# Reworking a nanobody against a DUF6894 domain, mutation by mutation

Target, the DUF6894 domain-containing protein from Aureimonas: MMRFFFDIRDKETLIRDPDGSEFPNLRTACQDATLAARELMAEALLRGKPLGGRAFEIRDANGTLLCTLPFNEAIPIG

Starting nanobody: QVQLQESGGGLVQPGGSLRLSCAASGTDFGLSIFGWYRQAPGKERELVASIFVLRRIKYAESVEGRFTISRDNVKNTLYLQMNSLKPEDTAMYYCRDKYSGSWGQGTQVTVSS

Backbone model:
Amino acid sequence: MMRFFFDIRDKETLIRDPDGSEFPNLRTACQDATLAARELMAEALLRGKPLGGRAFEIRDANGTLLCTLPFNEAIPIG
Amino acid sequence: QVQLQESGGGLVQPGGSLRLSCAASGTDFGLSIFGWYRQAPGKERELVASIFVLRRIKYAESVEGRFTISRDNVKNTLYLQMNSLKPEDTAMYYCRDKYSGSWGQGTQVTVSS
């Protein structure tokens, strides 16, 4: 189990994940991030808010950026 | 500005139950991520449970199966149902809006016979 931090980038603002979450590997963490992004975008859609412009920045405990997942890439379109 | 108000704490016997509430204002509640934390005397504040919008829920190992976090996006309220309470659950319980970093003022839970 490794701890990954799911920071949210909104343009110039970075909202840090203070706690992190444990996953067996980065691939599993990125799969969870995809589901989380879909949840956030579904709620934004229901509230009439913009769907784009945010991304997860997944980091390890040392602060190293391991993966960037733009929210709009989490949606399965066509 | 974000304001968080916890309630529902109290004194309860071991094996009992409590339901904590956290009323939120000044935030876009439905688009935020929330957590419950606790701090026992002489210890560091620790994450107890967190919830994304609808389904990504995480529990501390010590409370899994006994505590349930939920949210009501109509009432802008976060909940923590605590069952099968143990003396080691005694702590001040805080809710937190993880996007703003804001904390509530806390509600005391005391489990003793």
């Amino acid at each position: 189990m490794m701890r990954f931090f799911f920071d949210i980038r909104d343009k110039e603002t970075l909202i840090r994940d203070p706690d992190g979450s444990e996953f067996p590997n980065l691939r599993t963490a990125c799969q969870d991030a995809t589901l989380a992004a879909r949840e956030l975008m579904a709620e934004a859609l229901l509230r009439g808010k913009p769907l784009g412009g945010r991304a997860f920045e997944i980091r390890d405990a040392n602060g190293t950026l391991l993966c960037t997942l733009p929210f709009n890439e989490a949606i399965p379109i066509g | 500005q974000v304001q968080l108000q916890e309630s529902g704490g109290g004194l309860v016997q071991p094996g009992g139950s409590l339901r904590l509430s956290c009323a939120a204002s000044g935030t876009d509640f439905g688009l935020s991520i929330f957590g419950w934390y606790r701090q026992a005397p002489g210890k560091e504040r620790e994450l107890v449970a967190s919830i994304f919008v609808l389904r990504r829920i995480k529990y501390a190992e010590s409370v899994e199966g006994r505590f349930t976090i939920s949210r009501d996006n109509v009432k802008n309220t976060l909940y923590l149902q605590m069952n099968s309470l143990k003396p080691e659950d005694t702590a001040m319980y805080y809710c937190r809006d993880k996007y703003s970093g804001s904390w509530g003022q806390g509600t005391q839970v005391t489990v003793s016979s």

## The site

The target is a small domain, and the surface in question combines helix, strand and loop. The helices carry acidic residues (Asp32, Glu39, Glu43) beside basic Arg47 and greasy Leu35, Ala36, Leu40 and Ala44. The strands contribute mostly hydrophobic residues: Phe6, Ile8, Ile15, Phe23 and Phe56, with the small polar Ser21. The loops add Arg16, Asp17, Pro18, Asp19 and Lys49. It is a surface of mixed charge, with oily patches in between.

The binder is a nanobody, numbered here sequentially along its chain rather than by an antibody scheme. Its three binding loops are CDR1, CDR2 and CDR3. Structures and outcomes alike are computed: a structure prediction model, not a laboratory assay, stands behind every verdict below. Each candidate was compared with the parent sequence, the best design so far. At the outset that was the starting nanobody, which the model could not place on the target with any confidence.

## R55H

In the first candidate, R55H in CDR2 appeared neutral for predicted binding. The parent sequence stayed as it was. The mutation exchanged a long, fully charged side chain for a shorter aromatic one that is only partly charged at neutral pH. Neither version was placed confidently, so no contacts explain the result.

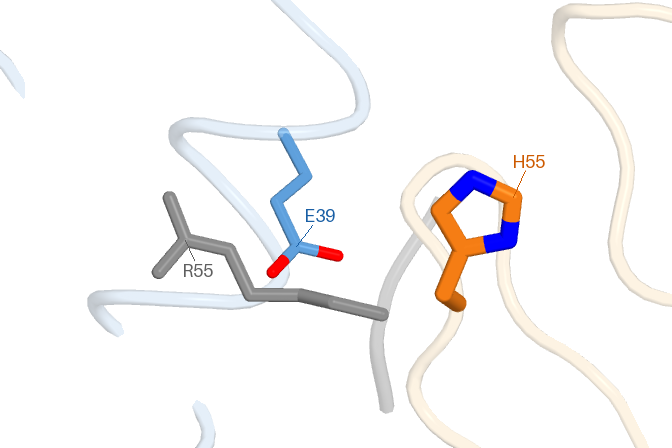
R55H in close-up, with the old side chain in gray, the new one in orange and target residue Glu39 in blue. Only one of the repeated predictions is pictured each time, with dashes for its possible hydrogen bonds; the text follows the consensus of the predictions, so the two can differ.

## F34L

Against the target, F34L in CDR1 made for an unchanged binder, by prediction, and was not carried forward. Leucine is smaller than phenylalanine and lacks its ring, but both are hydrophobic. That shared character may be why the swap was tolerated, though with no reliable placement of either version the contacts could not confirm it.

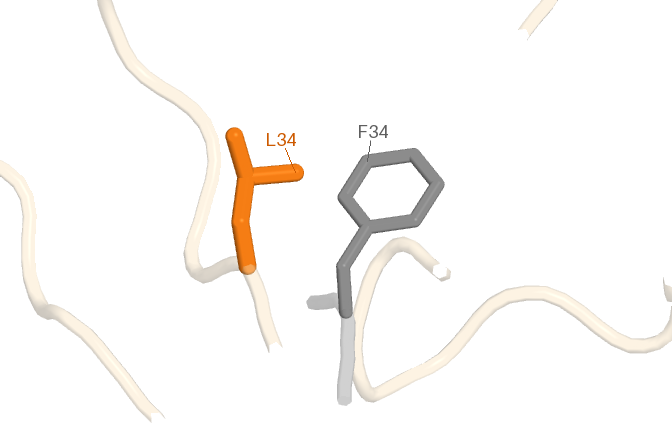
F34L in close-up, with no target residue close enough to be drawn.

## L31N

Predicted binding after L31N, also in CDR1, was weaker, and the parent sequence was kept. The mutation replaced an oily side chain with a polar amide. A loss of hydrophobic character is the likeliest reason, but it is only an inference, because neither version had a trustworthy position on the target.

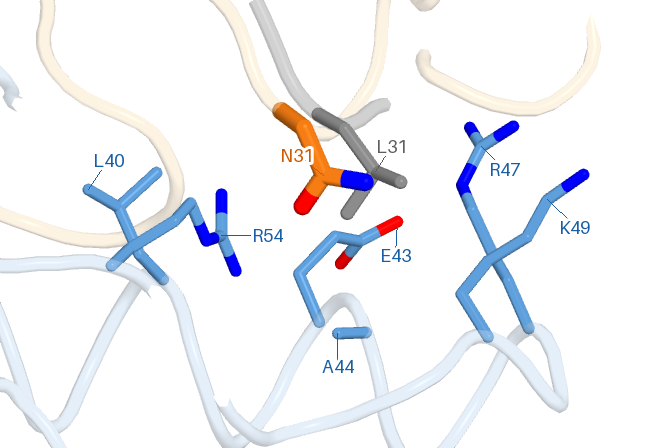
L31N in close-up, with target residues Leu40, Glu43, Ala44, Arg47, Lys49 and Arg54.

## G30S + L54S + I57A

Under G30S + L54S + I57A, the predicted affinity moved downward, and the trio was dropped. Gly30 in CDR1 gained a small hydroxyl-bearing side chain, while in CDR2 Leu54 became small and polar and Ile57 was cut back to a methyl group. Two of the three mutations removed hydrophobic bulk, which may have contributed. The trial cannot say which mutation did the harm, and no confident contacts were available to help.

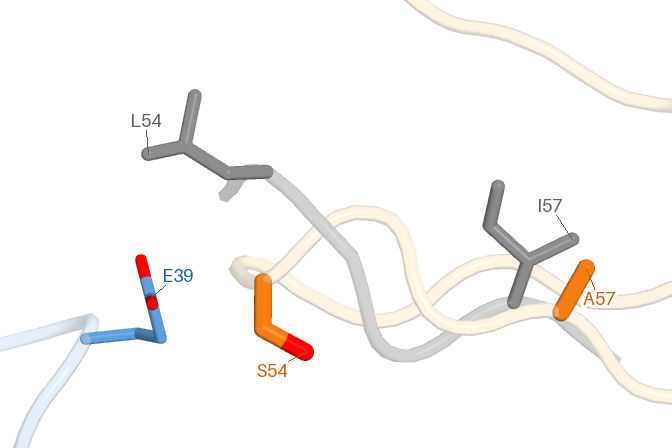
L54S and I57A in close-up, with target residue Glu39.

## G30A + L54G + G101T

In the next candidate, G30A + L54G + G101T appeared to boost binding, by prediction, and became the new parent sequence. The model could now place these residues. Ala30 in CDR1 rested against the target's Arg47, Gly54 in CDR2 only grazed Glu39, and Thr101 in CDR3 had no lasting contact with the target.

Small residues at 30 and 54 may let the loops sit close to the helices, but the three mutations arrived together and none can claim the gain.

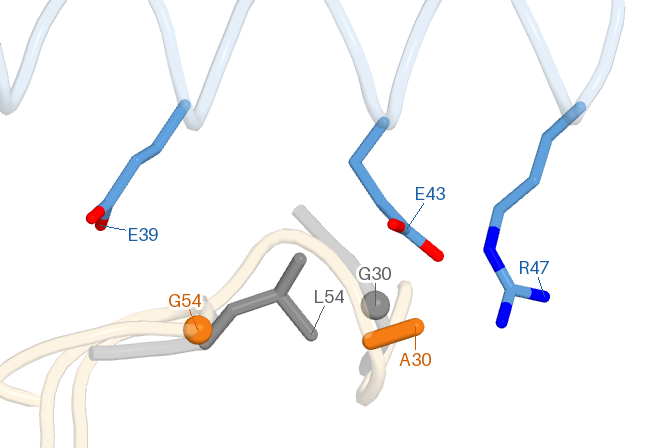
G30A and L54G in close-up, with target residues Glu39, Glu43 and Arg47.

## Y99F

Against the target, Y99F in CDR3 made for a worse binder, as modelled, and was rejected. In the parent sequence, Tyr99 hydrogen-bonded through its side chain to the backbone of the target's Phe6 and lay against Ile8, Ile15, Arg16 and Asp17. Phenylalanine keeps the ring but has no hydroxyl, so it cannot make that hydrogen bond. This probably accounts for the loss. The mutant was no longer placed with confidence.

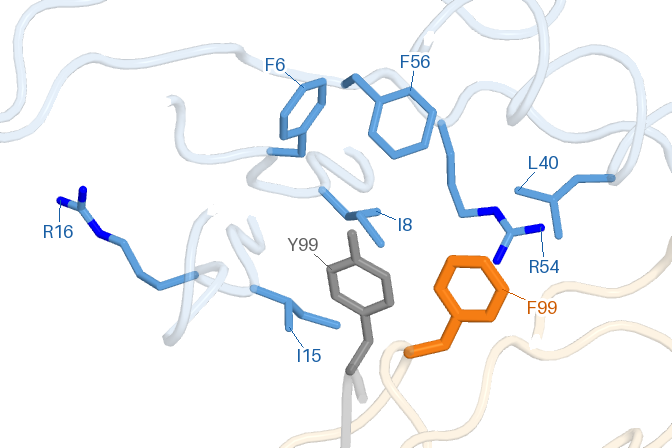
Y99F in close-up, with target residues Phe6, Ile8, Ile15, Arg16, Leu40, Arg54 and Phe56.

## R56G

Predicted binding after R56G, in CDR2, was weaker, and the parent sequence stood. Arg56 had formed a salt bridge with the target's Asp32. Glycine has no side chain and so no charge to offer, and the confident placement disappeared with it. Losing a positive charge opposite an acidic helix residue is the simplest explanation.

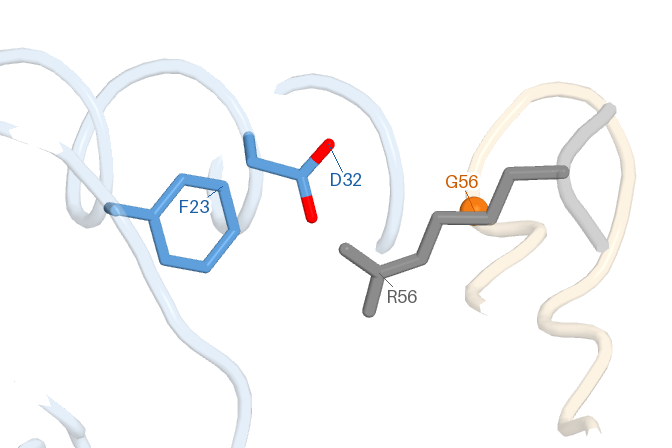
R56G in close-up, with target residues Phe23 and Asp32.

## F34Y

Under F34Y, the predicted affinity moved downward, and the mutation was not kept. Phe34 had no steady contact with the target, so the damage is unlikely to come from a lost interaction there. Tyrosine adds a polar hydroxyl where leucine had earlier been tolerated, which suggests that this CDR1 position prefers a purely hydrophobic side chain. The tyrosine version had no reliable placement, so its contacts offer no test of that idea.

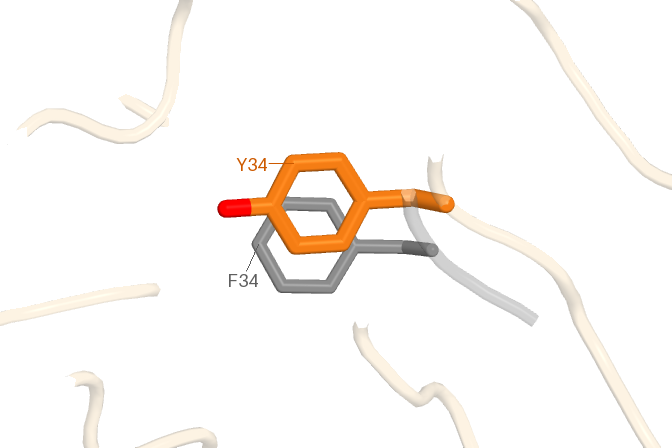
F34Y in close-up, with no target residue close enough to be drawn.

## Y99V

At Tyr99 again, Y99V appeared to compromise predicted binding, and the parent sequence was retained. Valine has neither the ring nor the hydroxyl. It could not replace the hydrogen bond to the backbone of the target's Phe6, and it offers much less surface to Ile8, Ile15, Arg16 and Asp17. As with phenylalanine, the missing hydroxyl fits the loss, and the confident placement was gone.

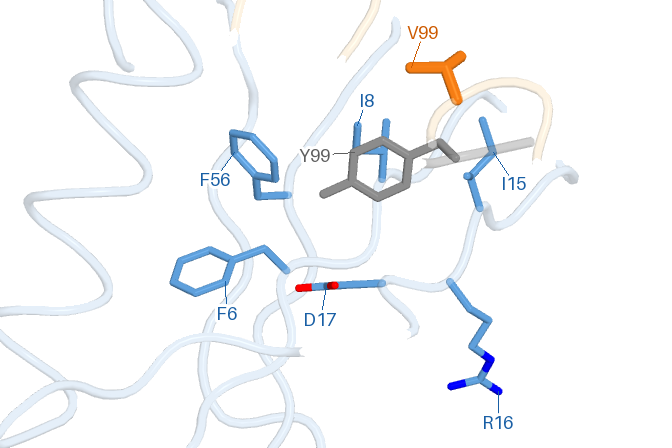
Y99V in close-up, with target residues Phe6, Ile8, Ile15, Arg16, Asp17 and Phe56.

## D28I + F52A + G54K

Against the target, D28I + F52A + G54K made for a much worse binder, by prediction, and the set was discarded. In the parent sequence, Asp28 in CDR1 formed a salt bridge with the target's Lys49, Phe52 in CDR2 lay against Ala36, and Gly54 grazed Glu39. Isoleucine cannot form the salt bridge, and alanine has lost the aromatic ring.

Either change could plausibly hurt, but the blame cannot be divided. Lysine at 54 might even have been expected to suit Glu39 by charge. No confident placement survived to show where it went.

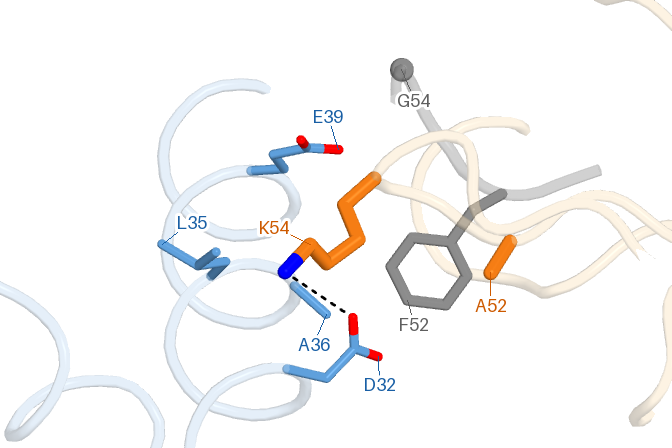
F52A and G54K in close-up, with target residues Asp32, Leu35, Ala36 and Glu39.

## F34L, on the newer parent

Predicted binding after F34L was the same, as it had been on the starting nanobody, and the parent sequence did not change. Neither Phe34 nor Leu34 held a steady contact with the target. Elsewhere, Arg96 gained a salt bridge with the target's Asp19, while three contacts disappeared: Leu31 with Lys49, Leu47 with Asp19 and Lys98 with Pro18. These gains and losses may have roughly cancelled out.

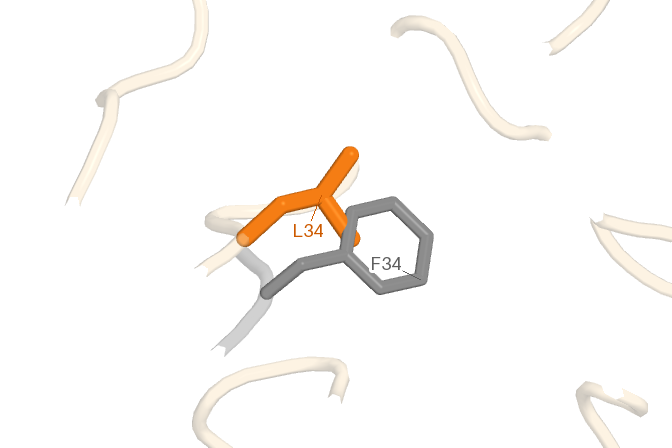
F34L in close-up on the newer parent, with no target residue close enough to be drawn.

## F34L + G54T + R55G

Under F34L + G54T + R55G, the predicted affinity moved sharply downward, and the parent sequence was kept. F34L alone had just proved neutral, so suspicion falls on the two CDR2 mutations or on the combination. Gly54 had only grazed Glu39, and Arg55 had no steady target contact, so the old contacts do not explain so large a drop. Threonine's extra bulk at 54 is one possible cause, but nothing here isolates it.

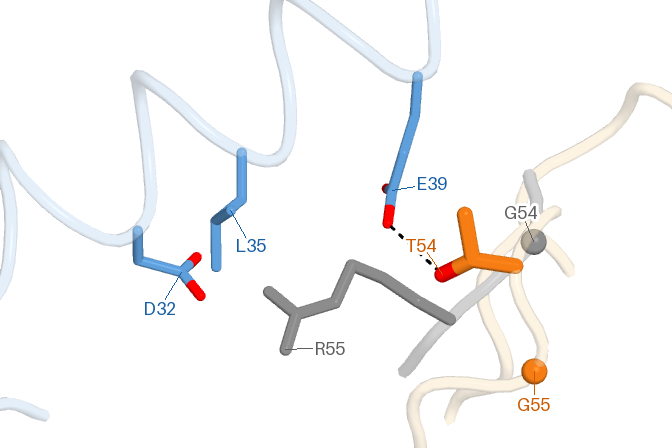
G54T and R55G in close-up, with target residues Asp32, Leu35 and Glu39.

## R96Y

In this candidate, R96Y in CDR3 appeared to compromise predicted binding severely, and it was rejected. Arg96 had lain against the target's Pro18, which sits between two acidic residues, Asp17 and Asp19. Tyrosine could in principle still pack on a proline, but it carries no positive charge. Losing that charge beside two aspartates is the likelier reason. The mutant had no confident placement.

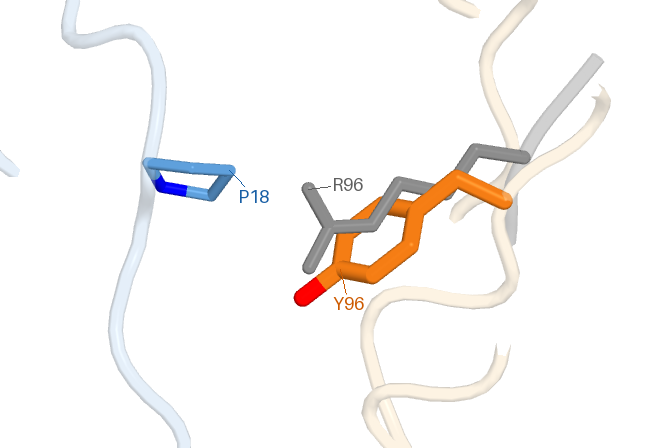
R96Y in close-up, with target residue Pro18.

## I57T

Against the target, I57T in CDR2 made for a much better binder, by prediction, and became the new parent sequence. Neither isoleucine nor threonine touched the target steadily, so any benefit was indirect. Neighboring Arg56 gained a salt bridge with Glu39, while Lys98 lost its contact with Pro18. A smaller, more polar residue at 57 may suit the loop and help Arg56, but the contacts alone do not fully explain so large a gain.

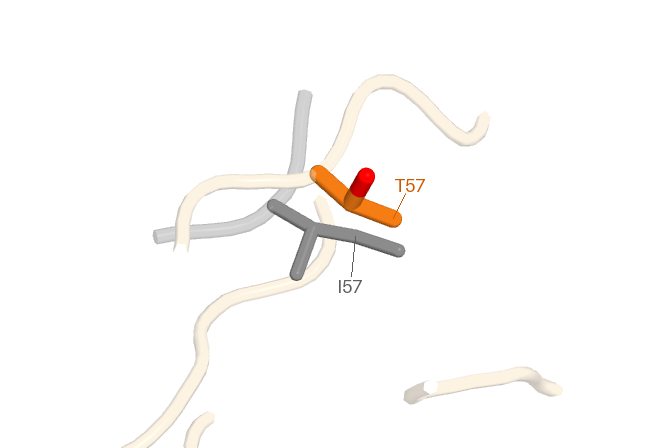
I57T in close-up, with no target residue close enough to be drawn.

## A30E

Predicted binding after A30E, in CDR1, was much weaker, and the parent sequence stayed. On paper the contacts improved: Glu30 still lay against the target's Glu43 and Arg47, as Ala30 had, and added a salt bridge with Arg47. But it also brought a negative charge up to Glu43. Repulsion there may have outweighed the new salt bridge, though the contact list does not prove it.

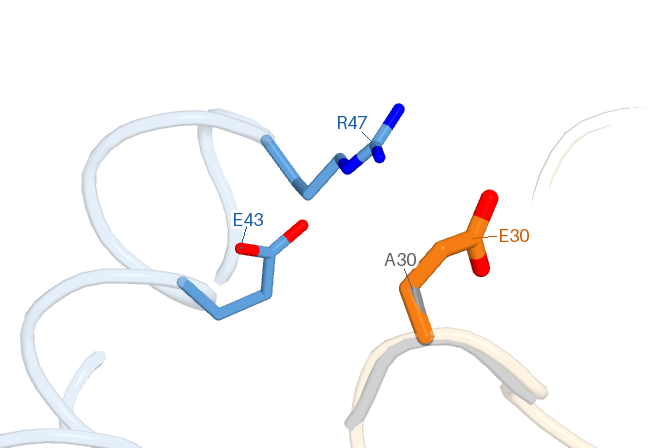
A30E in close-up, with target residues Glu43 and Arg47.

## F52Y

Under F52Y, in CDR2, the predicted affinity moved upward, and the mutation was carried forward. Phe52 had made light contact with the target's Ala36 and Glu39. Tyr52 kept both, still lightly, and also reached Ser21 and Asp32. Tyrosine retains the aromatic ring and adds a polar hydroxyl, which probably suits these more polar neighbors, although no new hydrogen bond was seen.

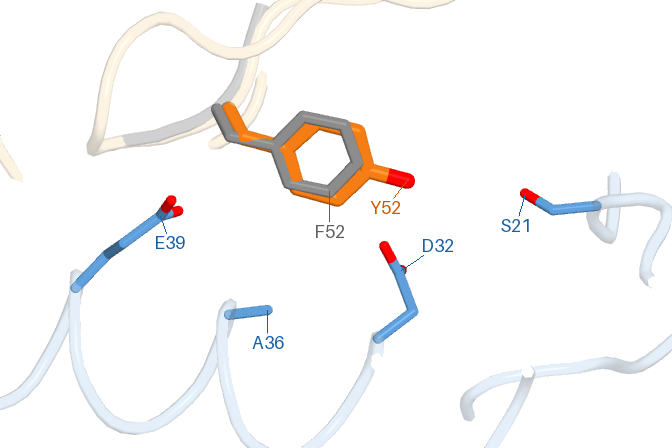
F52Y in close-up, with target residues Ser21, Asp32, Ala36 and Glu39.

## The final design

The best design overall was the F52Y candidate, which differs from the starting nanobody by G30A, F52Y, L54G, I57T and G101T. It was predicted to bind far better than the start, and its modelled interface earned moderate confidence.

Final nanobody: QVQLQESGGGLVQPGGSLRLSCAASGTDFALSIFGWYRQAPGKERELVASIYVGRRTKYAESVEGRFTISRDNVKNTLYLQMNSLKPEDTAMYYCRDKYSTSWGQGTQVTVSS

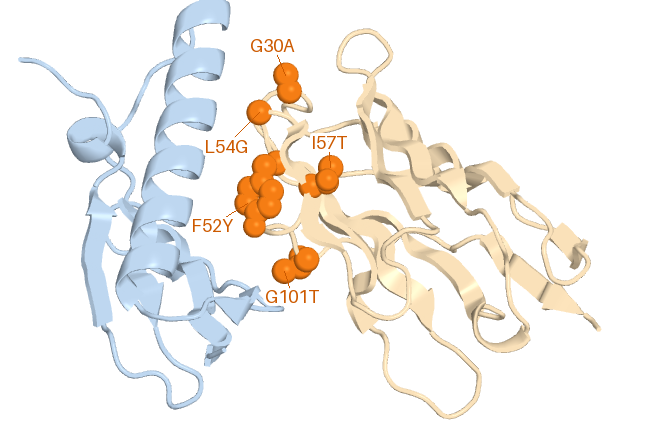
The whole final complex, with the target in pale blue, the binder in pale orange and the side chains that differ from the start as orange spheres.

In this model, the binder's Arg56 forms salt bridges with Asp32 and Glu39, Lys58 with Asp32, and Lys98 with Asp17 and Asp19. Asp28 pairs with Lys49. Tyr99 keeps its hydrogen bond to the backbone of Phe6, and the backbone of Gly54 hydrogen-bonds to Glu39. Leu31 and Val53 pack along the helices, while Tyr37 and Leu47, from the framework, meet Asp19.

## What this target wants from a binder

The predictions favor a binder that answers the target's acidic residues with positive charge. Arg56 is the clearest case in CDR2, and Arg96 in CDR3 should also stay basic. Lys58 and Lys98 appear to play similar parts, but neither was tested. Position 28 probably wants an acid to meet Lys49, though its only replacement came within a losing trio.

Position 99 needs tyrosine: removing the hydroxyl alone was costly, and valine fared no better. Position 52 favors an aromatic residue, with tyrosine preferred to phenylalanine. Position 31 favors leucine over polar asparagine, and position 34 accepts phenylalanine or leucine but not tyrosine.

Near Glu43, position 30 looks best small and uncharged. Alanine belongs to the best design, and glutamate should be avoided despite its salt bridge. Glycine at 54 looks favorable, but every change there came with others. Threonine at 57 was a strong gain on its own, even without touching the target. Arg55 tolerated histidine in the starting nanobody, while glycine there appeared only in a losing combination.

The broader lesson is to match charge across the whole neighborhood, not just to one partner, and to remember that a residue without target contacts can still matter.